The target was the biofilm growth-associated repressor from Pseudomonadota: MDKSSALTAFGALSQSTRLDVIRLLIIAGAEGLSAGDLAGKLDVRQNTLSANLTVLLNAGLVSNRREGRSIRYFADMSQLRALLTFLLEDCCGGNPALCQPALDTLACC

The starting binder was a nanobody (VHH): QVQLVETGGGLVQPGGSLRLSCTASGFTFSNYIMNWVRQAPGKGLEWLSSINNNGEYTTYADSVKGRFTISRDNAKNTLYLQMNSLQPDDTAVYFCARDGVDSDDDEFDYWGQGTQVTVSS

Predicted complex (target, then binder):
Amino acid sequence: MDKSSALTAFGALSQSTRLDVIRLLIIAGAEGLSAGDLAGKLDVRQNTLSANLTVLLNAGLVSNRREGRSIRYFADMSQLRALLTFLLEDCCGGNPALCQPALDTLACC
Amino acid sequence: QVQLVETGGGLVQPGGSLRLSCTASGFTFSNYIMNWVRQAPGKGLEWLSSINNNGEYTTYADSVKGRFTISRDNAKNTLYLQMNSLQPDDTAVYFCARDGVDSDDDEFDYWGQGTQVTVSS
Repeated sequence: MDKSSALTAFGALSQSTRLDVIRLLIIAGAEGLSAGDLAGKLDVRQNTLSANLTVLLNAGLVSNRREGRSIRYFADMSQLRALLTFLLEDCCGGNPALCQPALDTLACC
Repeated sequence: QVQLVETGGGLVQPGGSLRLSCTASGFTFSNYIMNWVRQAPGKGLEWLSSINNNGEYTTYADSVKGRFTISRDNAKNTLYLQMNSLQPDDTAVYFCARDGVDSDDDEFDYWGQGTQVTVSS
């Protein structure tokens, strides 16, 4: 992941509703959630959610899939790992103890 | 301005193959689920296939499963339909269509003008 893409991703996550969306989609895992499910869980109007989903899609942080009559959303876990790897790729200022717990968490995912 | 432009239609013999293209502009193509739909003469619209935003998930109507393959090239903003083993019943105008981000029904928000495919001896 390059710096420009990382800035776009952090900008997309730097808003309350979009952060909540990502965390809900991580919890939902392979099942994902529809826009209606997300709007209900967050108690927001669906058109407000649509604008926020578009920002997350544009940042590559979510993917979508039509399932019957609805569109379901999924967290893009490889993109999320790439973002965290970008932050940590320079060995935390030469102190491995600072990086290792975060690196171990990424490896489990 | 959202635009979808289909190309690649034409006349083919039964059993033949054709590849349709749909070039997208005016929006971030890689954010959207894309679809192929056709309309045979005097008939309604028939949904054929969908591909998700990143191209990893595809679905097909039973009538075309195994003969048609949807794909996309997000770097070129282009949707494709490879059609094999064409039969006279496949004669139709073929459209590409975009799903809305929050669509909870079968309505697509933008359509191309269509390209004619004719299968005849």

The site covered a helical face of the target, including Ser50, Leu53, Thr54, Leu57 and Asn58, and the strands and loop from Val62 to Tyr73, which carried Arg65, Arg66 and Arg69. The binder's CDR1 and CDR2 gathered around target Asn64, while CDR3 reached both the helix and the arginines. Numbering is sequential along each chain and follows no antibody scheme.

All structures and binding outcomes here were computed, and none was checked by experiment. Each design was compared with its parent, the best sequence up to that point.

## Design 1: positions 33 and 101

The pair p.Ile33Leu/p.Val101Glu was predicted to weaken binding and was dropped. In the parent, binder Ile33 lay against target Asn64, Arg65, Arg66 and Ile71, while Val101 touched target Leu57. The variant could not be placed reliably, so its contacts were unknown. A charge beside that leucine may have been costly, as may the altered branching at 33.

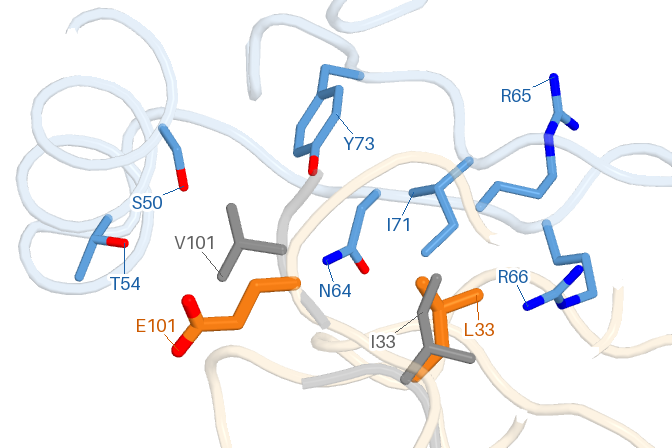
Binder p.Ile33Leu/p.Val101Glu is shown with old side chains gray, new ones orange and target residues blue, including Ser50, Arg66 and Ile71. Only one of the repeated predictions is pictured each time, with dashes for its possible hydrogen bonds; the description keeps to bonds found in a majority of the models.

## Design 2: positions 101 and 106

With p.Val101Ile/p.Asp106Gly, predicted binding was far stronger, and this became the parent. Binder Ile101 met target Ser50 and Leu53 where valine had met Leu57, and kept the backbone hydrogen bond to target Tyr73. Gly106 traded a salt bridge with target Arg69 for a hydrogen bond between their backbones.

Nearby, the backbones of binder Asp102 and Asp105 gained bonds to target Gln46 and Arg69, respectively, and binder Ser103 reached target Ile71. A larger hydrophobic side chain and a flexible glycine may together have helped CDR3 settle.

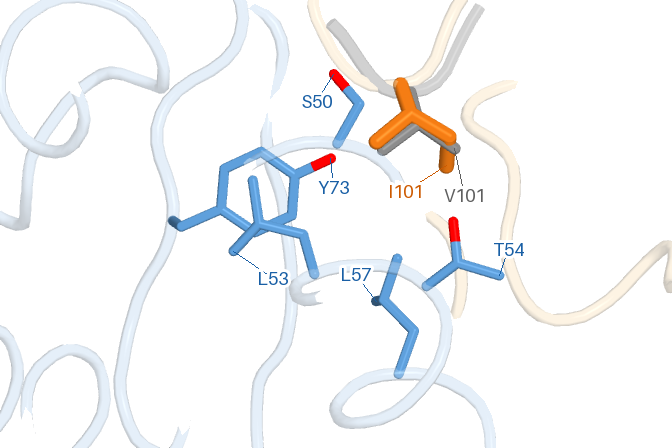
Binder p.Val101Ile is shown with target Ser50, Leu53, Thr54, Leu57 and Tyr73.

## Design 3: positions 35 and 57

The changes p.Asn35Tyr/p.Tyr57Gln scored far below the parent and were not kept. Binder Asn35 had only grazed target Arg66, while Tyr57 had rested against target Arg65. No dependable pose emerged. Crowding at 35 or the loss of an aromatic face beside arginine could each have been responsible.

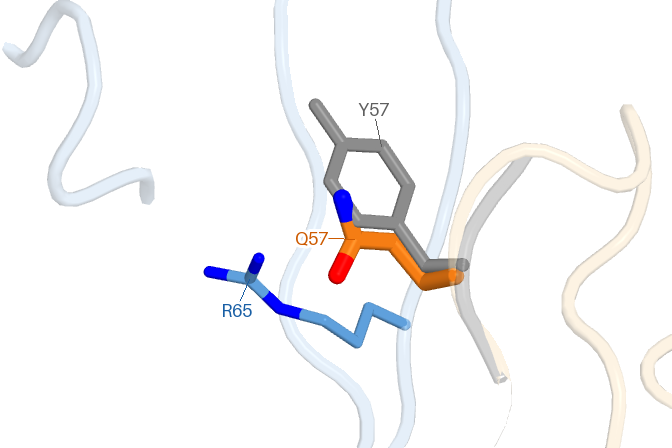
Binder p.Tyr57Gln appears beside target Arg65.

## Design 4: positions 33 and 57

A large predicted loss followed p.Ile33Trp/p.Tyr57Trp, and the parent stayed. Both original binder residues had touched target Arg65, with Ile33 also fitting against its neighbours. Two indole rings may have been too bulky for this stretch, though the model was too uncertain to show it.

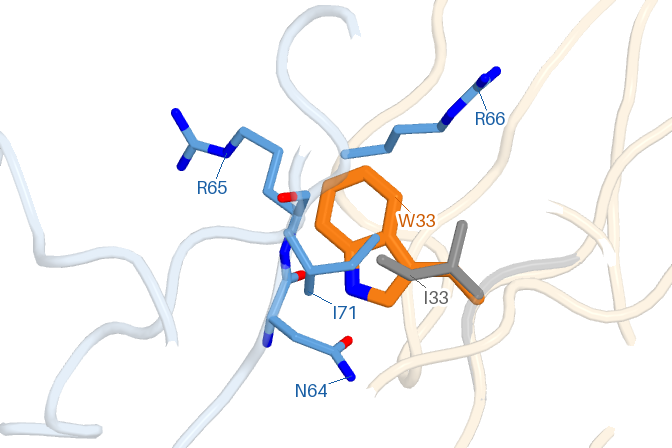
Binder p.Ile33Trp is laid onto the parent's pose near target Asn64, Arg65, Arg66 and Ile71.

## Design 5: positions 57 and 100

For p.Tyr57Arg/p.Gly100Leu, predicted binding was much weaker, and the pair was discarded. Its contacts could not be assigned. Arginine at binder position 57 might have repelled target Arg65, the tyrosine's former partner. Binder Gly100 had scarcely met target Ile71, but a leucine there could have distorted the loop.

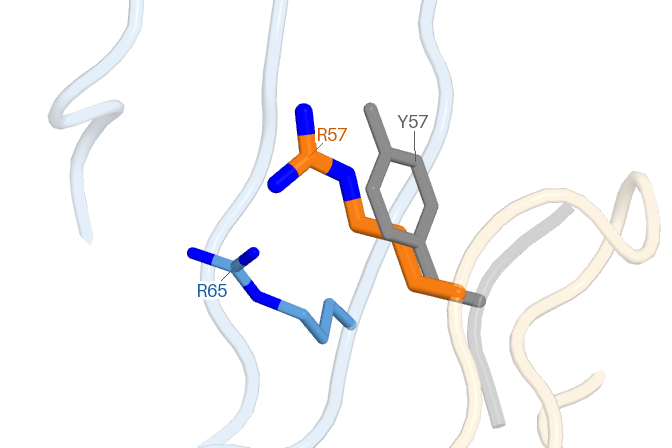
Binder p.Tyr57Arg is drawn with target Arg65.

## Design 6: positions 35 and 99

Introducing p.Asn35Gln/p.Asp99Gln was predicted to weaken binding greatly, so the parent remained. Binder Asp99 had formed a salt bridge with target Arg66 and leaned on Ile71, whereas binder Asn35 was peripheral. The variant had no trustworthy pose, but losing the charge pair was a plausible cause.

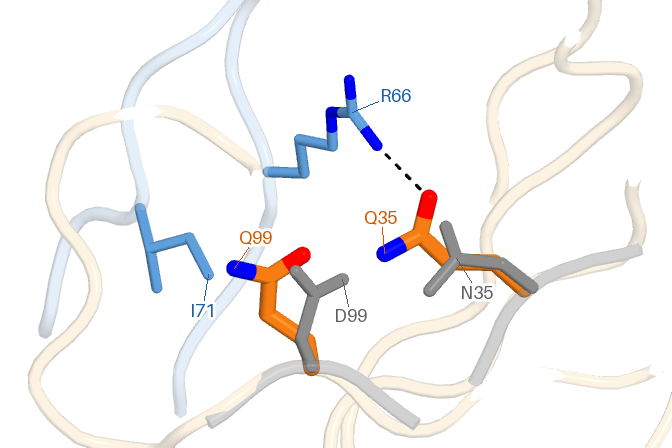
Binder p.Asn35Gln/p.Asp99Gln is shown with target Arg66 and Ile71.

## Design 7: positions 50 and 102

The binder changes p.Ser50Asn/p.Asp102Val gave a predicted gain and were carried forward. Binder Asp102 had hydrogen-bonded to target Gln46 and Ser50. Valine gave up those bonds and nestled against target Ala35, Gln46, Leu49 and Ser50, suggesting that this patch suited a nonpolar side chain. Binder position 50 stayed at the fringe of target Arg66, and its share of the gain was unresolved.

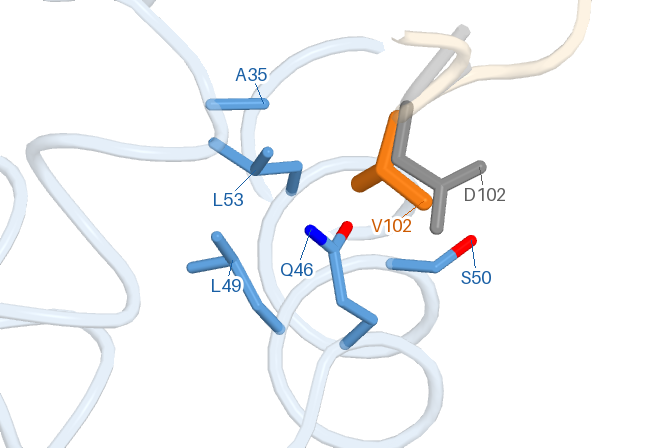
Binder p.Asp102Val appears among target Ala35, Gln46, Leu49, Ser50 and Leu53.

## Design 8: positions 33 and 103

With p.Ile33Gln/p.Ser103Leu, the design scored far below the parent and was set aside. Binder Ser103 had hydrogen-bonded to target Arg66 and paired backbones with Ile71. Leucine lacked the hydroxyl, while glutamine made the binder's strand contact at 33 polar. Either could have mattered, and no reliable structure separated them.

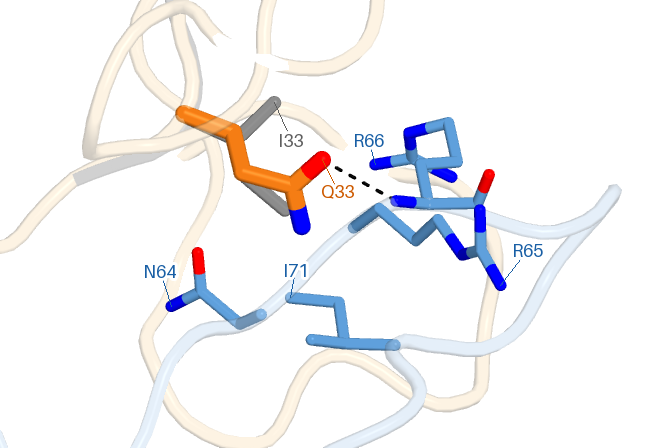
Binder p.Ile33Gln is drawn with target Asn64, Arg65, Arg66 and Ile71.

## Design 9: positions 31 and 102

The combination p.Asn31His/p.Val102Asp brought a large predicted loss and was dropped. Binder His31 kept the asparagine's contacts and added target Asn58. Asp102 regained its hydrogen bonds but left target Ala35 and Leu49, and binder Ile101 lost target Leu53. This agreed with a nonpolar preference at 102, although the histidine could also have contributed.

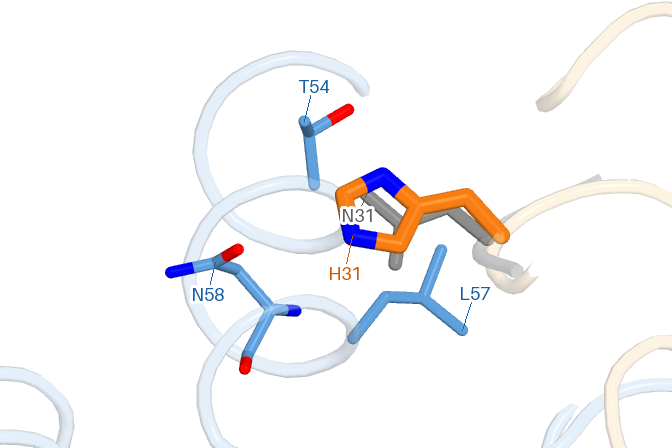
Binder p.Asn31His is shown near target Thr54, Leu57 and Asn58.

## Design 10: positions 31 and 100

Together, p.Asn31Ser/p.Gly100Pro were predicted to strengthen binding, making this the parent. Binder Ser31 gave up the asparagine's contact with target Leu57, hydrogen-bonded to the backbones of Thr54 and Asn58, and retained the bond to Asn64. Binder Thr28 and Ser30 now engaged target Asn58, and binder Asn53 bonded to the backbone of target Leu57. Contacts from binder Asn52 to target Arg65 and from binder Val102 to target Leu49 lapsed.

The smaller serine may have let CDR1 approach the helix. Pro100, like glycine, only brushed target Ile71, so any benefit from it may have come from stiffening CDR3.

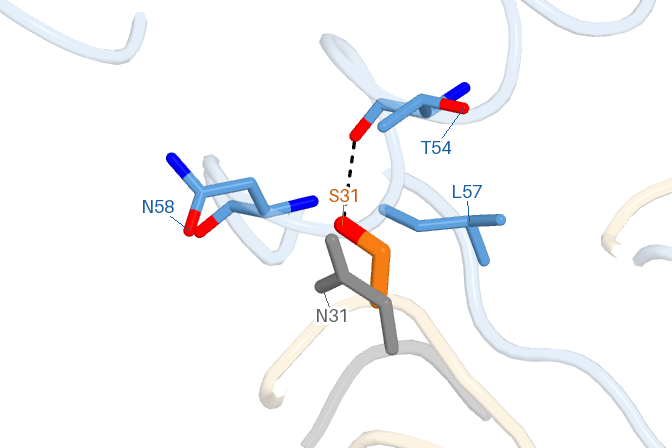
Binder p.Asn31Ser is shown near target Thr54, Leu57 and Asn58.

## Design 11: positions 106 and 107

After p.Gly106Pro/p.Glu107Asp, predicted binding was weaker, and neither change was kept. Binder Pro106 lost the backbone bond to target Arg69, perhaps because proline restricts the backbone and has no amide hydrogen. Asp107 did not sustain the glutamate's faint contact with target Arg66. Elsewhere in the loop, Ser103 lost its backbone pairing with target Ile71, and Ile101 left target Thr54.

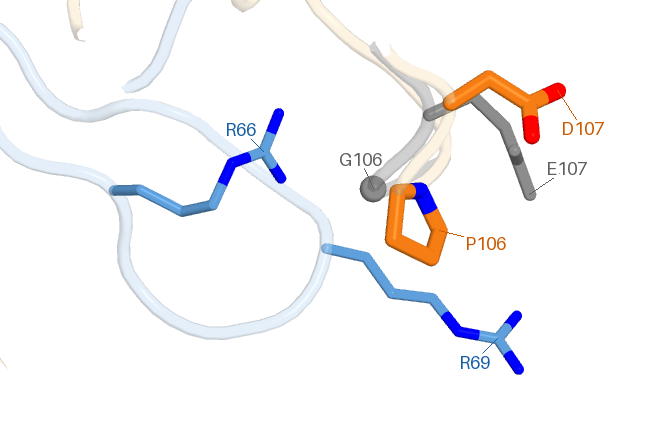
Binder p.Gly106Pro/p.Glu107Asp appears with target Arg66 and Arg69.

## Design 12: positions 57 and 99

The design carrying p.Tyr57Met/p.Asp99Gly scored far below the parent, which was retained. It removed both the binder's ring beside target Arg65 and its carboxylate paired with target Arg66. Poorer engagement of these arginines was a likely explanation, but the pose was too uncertain to confirm it.

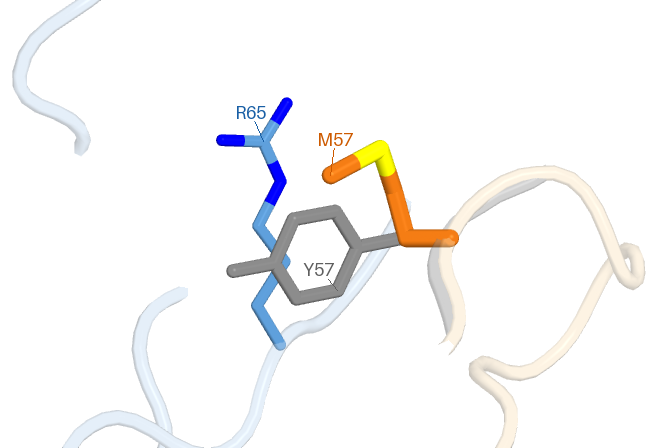
Binder p.Tyr57Met is overlaid on the parent's pose beside target Arg65.

## Design 13: positions 99 and 101

The pair p.Asp99Tyr/p.Ile101Met was predicted to weaken binding sharply and went no further. Tyrosine could not replace the salt bridge to target Arg66. Binder Ile101 had fitted against target Ser50, Leu53, Thr54 and Leu57, a surface that flexible methionine may have matched less well. The new contacts could not be modelled reliably.

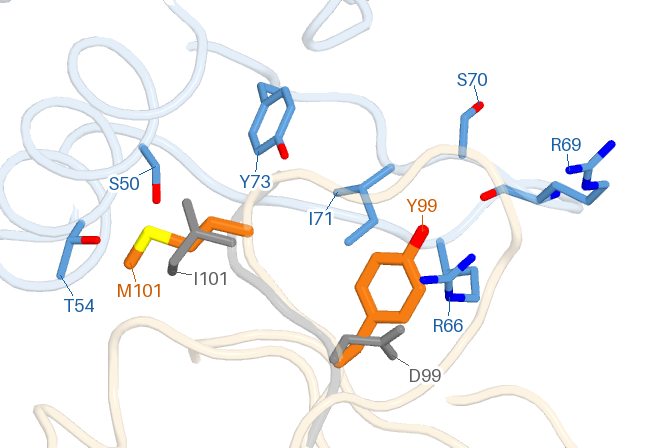
Binder p.Asp99Tyr/p.Ile101Met is laid onto the parent's pose with target residues including Ser50, Thr54, Arg66 and Ile71.

## Design 14: positions 31 and 53

With p.Ser31Gln/p.Asn53Met came a large predicted loss, leaving the parent in place. Binder Asn53 had hydrogen-bonded to the backbones of target Leu57, Val62 and Asn64, whereas methionine merely touched Leu57. Binder Gln31 engaged only target Asn58, which binder Thr28 and Ser30 no longer reached, and binder Asn52 lost its bond to target Asn64. Added packing between binder Asp99 and target Arg66 apparently could not offset the loss of this polar network.

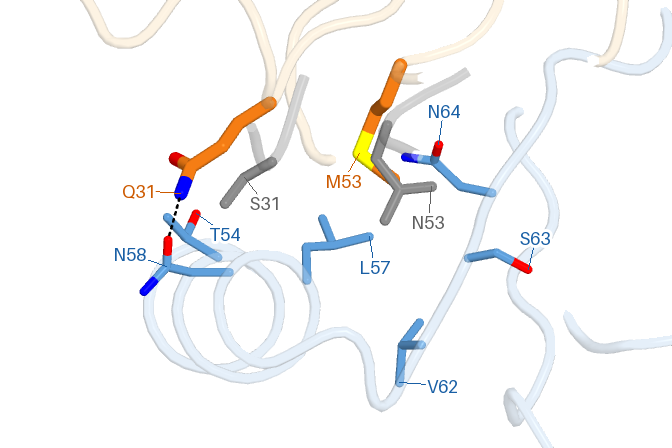
Binder p.Ser31Gln/p.Asn53Met is drawn with target Thr54, Leu57, Asn58, Val62, Ser63 and Asn64.

## Design 15: positions 57 and 102

The changes p.Tyr57His/p.Val102Ile left predicted binding about the same and were not adopted. Binder His57 stayed against target Arg65 and added a hydrogen bond. Ile102 extended beyond target Ala35 and Ser50 to Gln46, Leu49 and Leu53, while binder Asn53 lost its packing against target Leu57. The extra contacts brought no evident net benefit, so the changes were either both tolerated or offset each other.

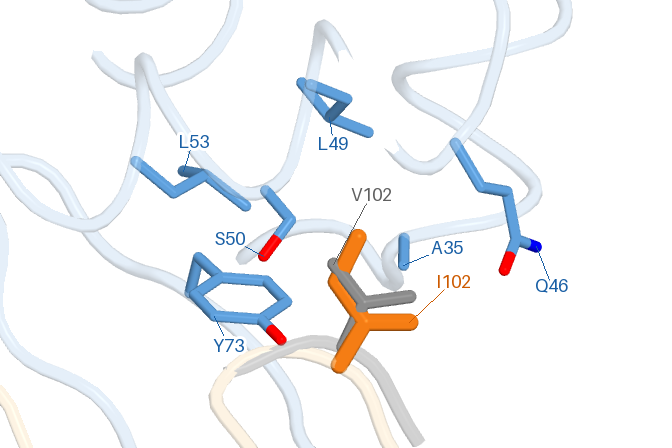
Binder p.Val102Ile appears among target Ala35, Gln46, Leu49, Ser50, Leu53 and Tyr73.

## Design 16: positions 50 and 101

For p.Asn50Glu/p.Ile101Ser, predicted binding was far weaker, and the parent stood. Binder Ser101 hydrogen-bonded to target Ser50 and kept the backbone bond to Tyr73, but gave up the isoleucine's packing along the helix, probably the main cost. Binder Glu50 stayed marginal to target Arg66 despite their opposite charges. Hydrogen bonds from binder Asn53 to target Leu57 and from binder Ser103 to target Arg66 also disappeared.

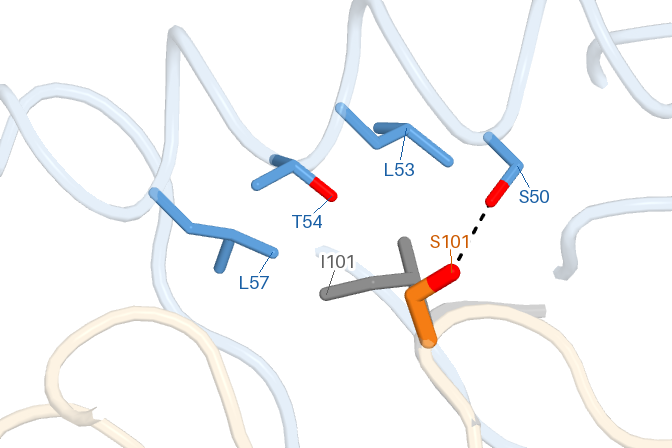
Binder p.Ile101Ser is shown with target Ser50, Leu53, Thr54 and Leu57.

## What the predictions favored

Design 10 was the best overall, with predicted binding far stronger than the start and a confidently modelled interface. It carried p.Asn31Ser/p.Ser50Asn/p.Gly100Pro/p.Val101Ile/p.Asp102Val/p.Asp106Gly.

Its sequence was: QVQLVETGGGLVQPGGSLRLSCTASGFTFSSYIMNWVRQAPGKGLEWLSNINNNGEYTTYADSVKGRFTISRDNAKNTLYLQMNSLQPDDTAVYFCARDPIVSDDGEFDYWGQGTQVTVSS

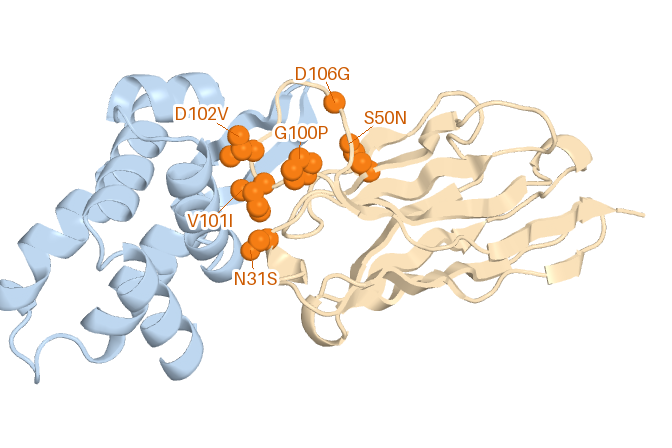
The final complex is shown with the target pale blue, the binder pale orange and side chains differing from the start as orange spheres.

Because changes came in pairs, preferences at single positions remained inferences. Against the target's helical face, the predictions favored branched hydrophobic binder residues: isoleucine at 101 and valine or isoleucine at 102. They favored small polar residues, Ser31, Asn52 and Asn53, where the target offered backbone hydrogen bonds. Along the target's arginine-rich stretch, they favored binder Ile33, tyrosine or possibly histidine at 57, Asp99 and Ser103 facing target Arg66, and Gly106 pairing with the backbone of target Arg69.

The predictions argued against polar or charged side chains at binder positions 101 and 102, methionine at 101 or 53, larger residues at 31, tryptophans at 33 and 57 together, and proline at 106. Every design that replaced Ile33 or Asp99 scored below its parent, which made both worth preserving.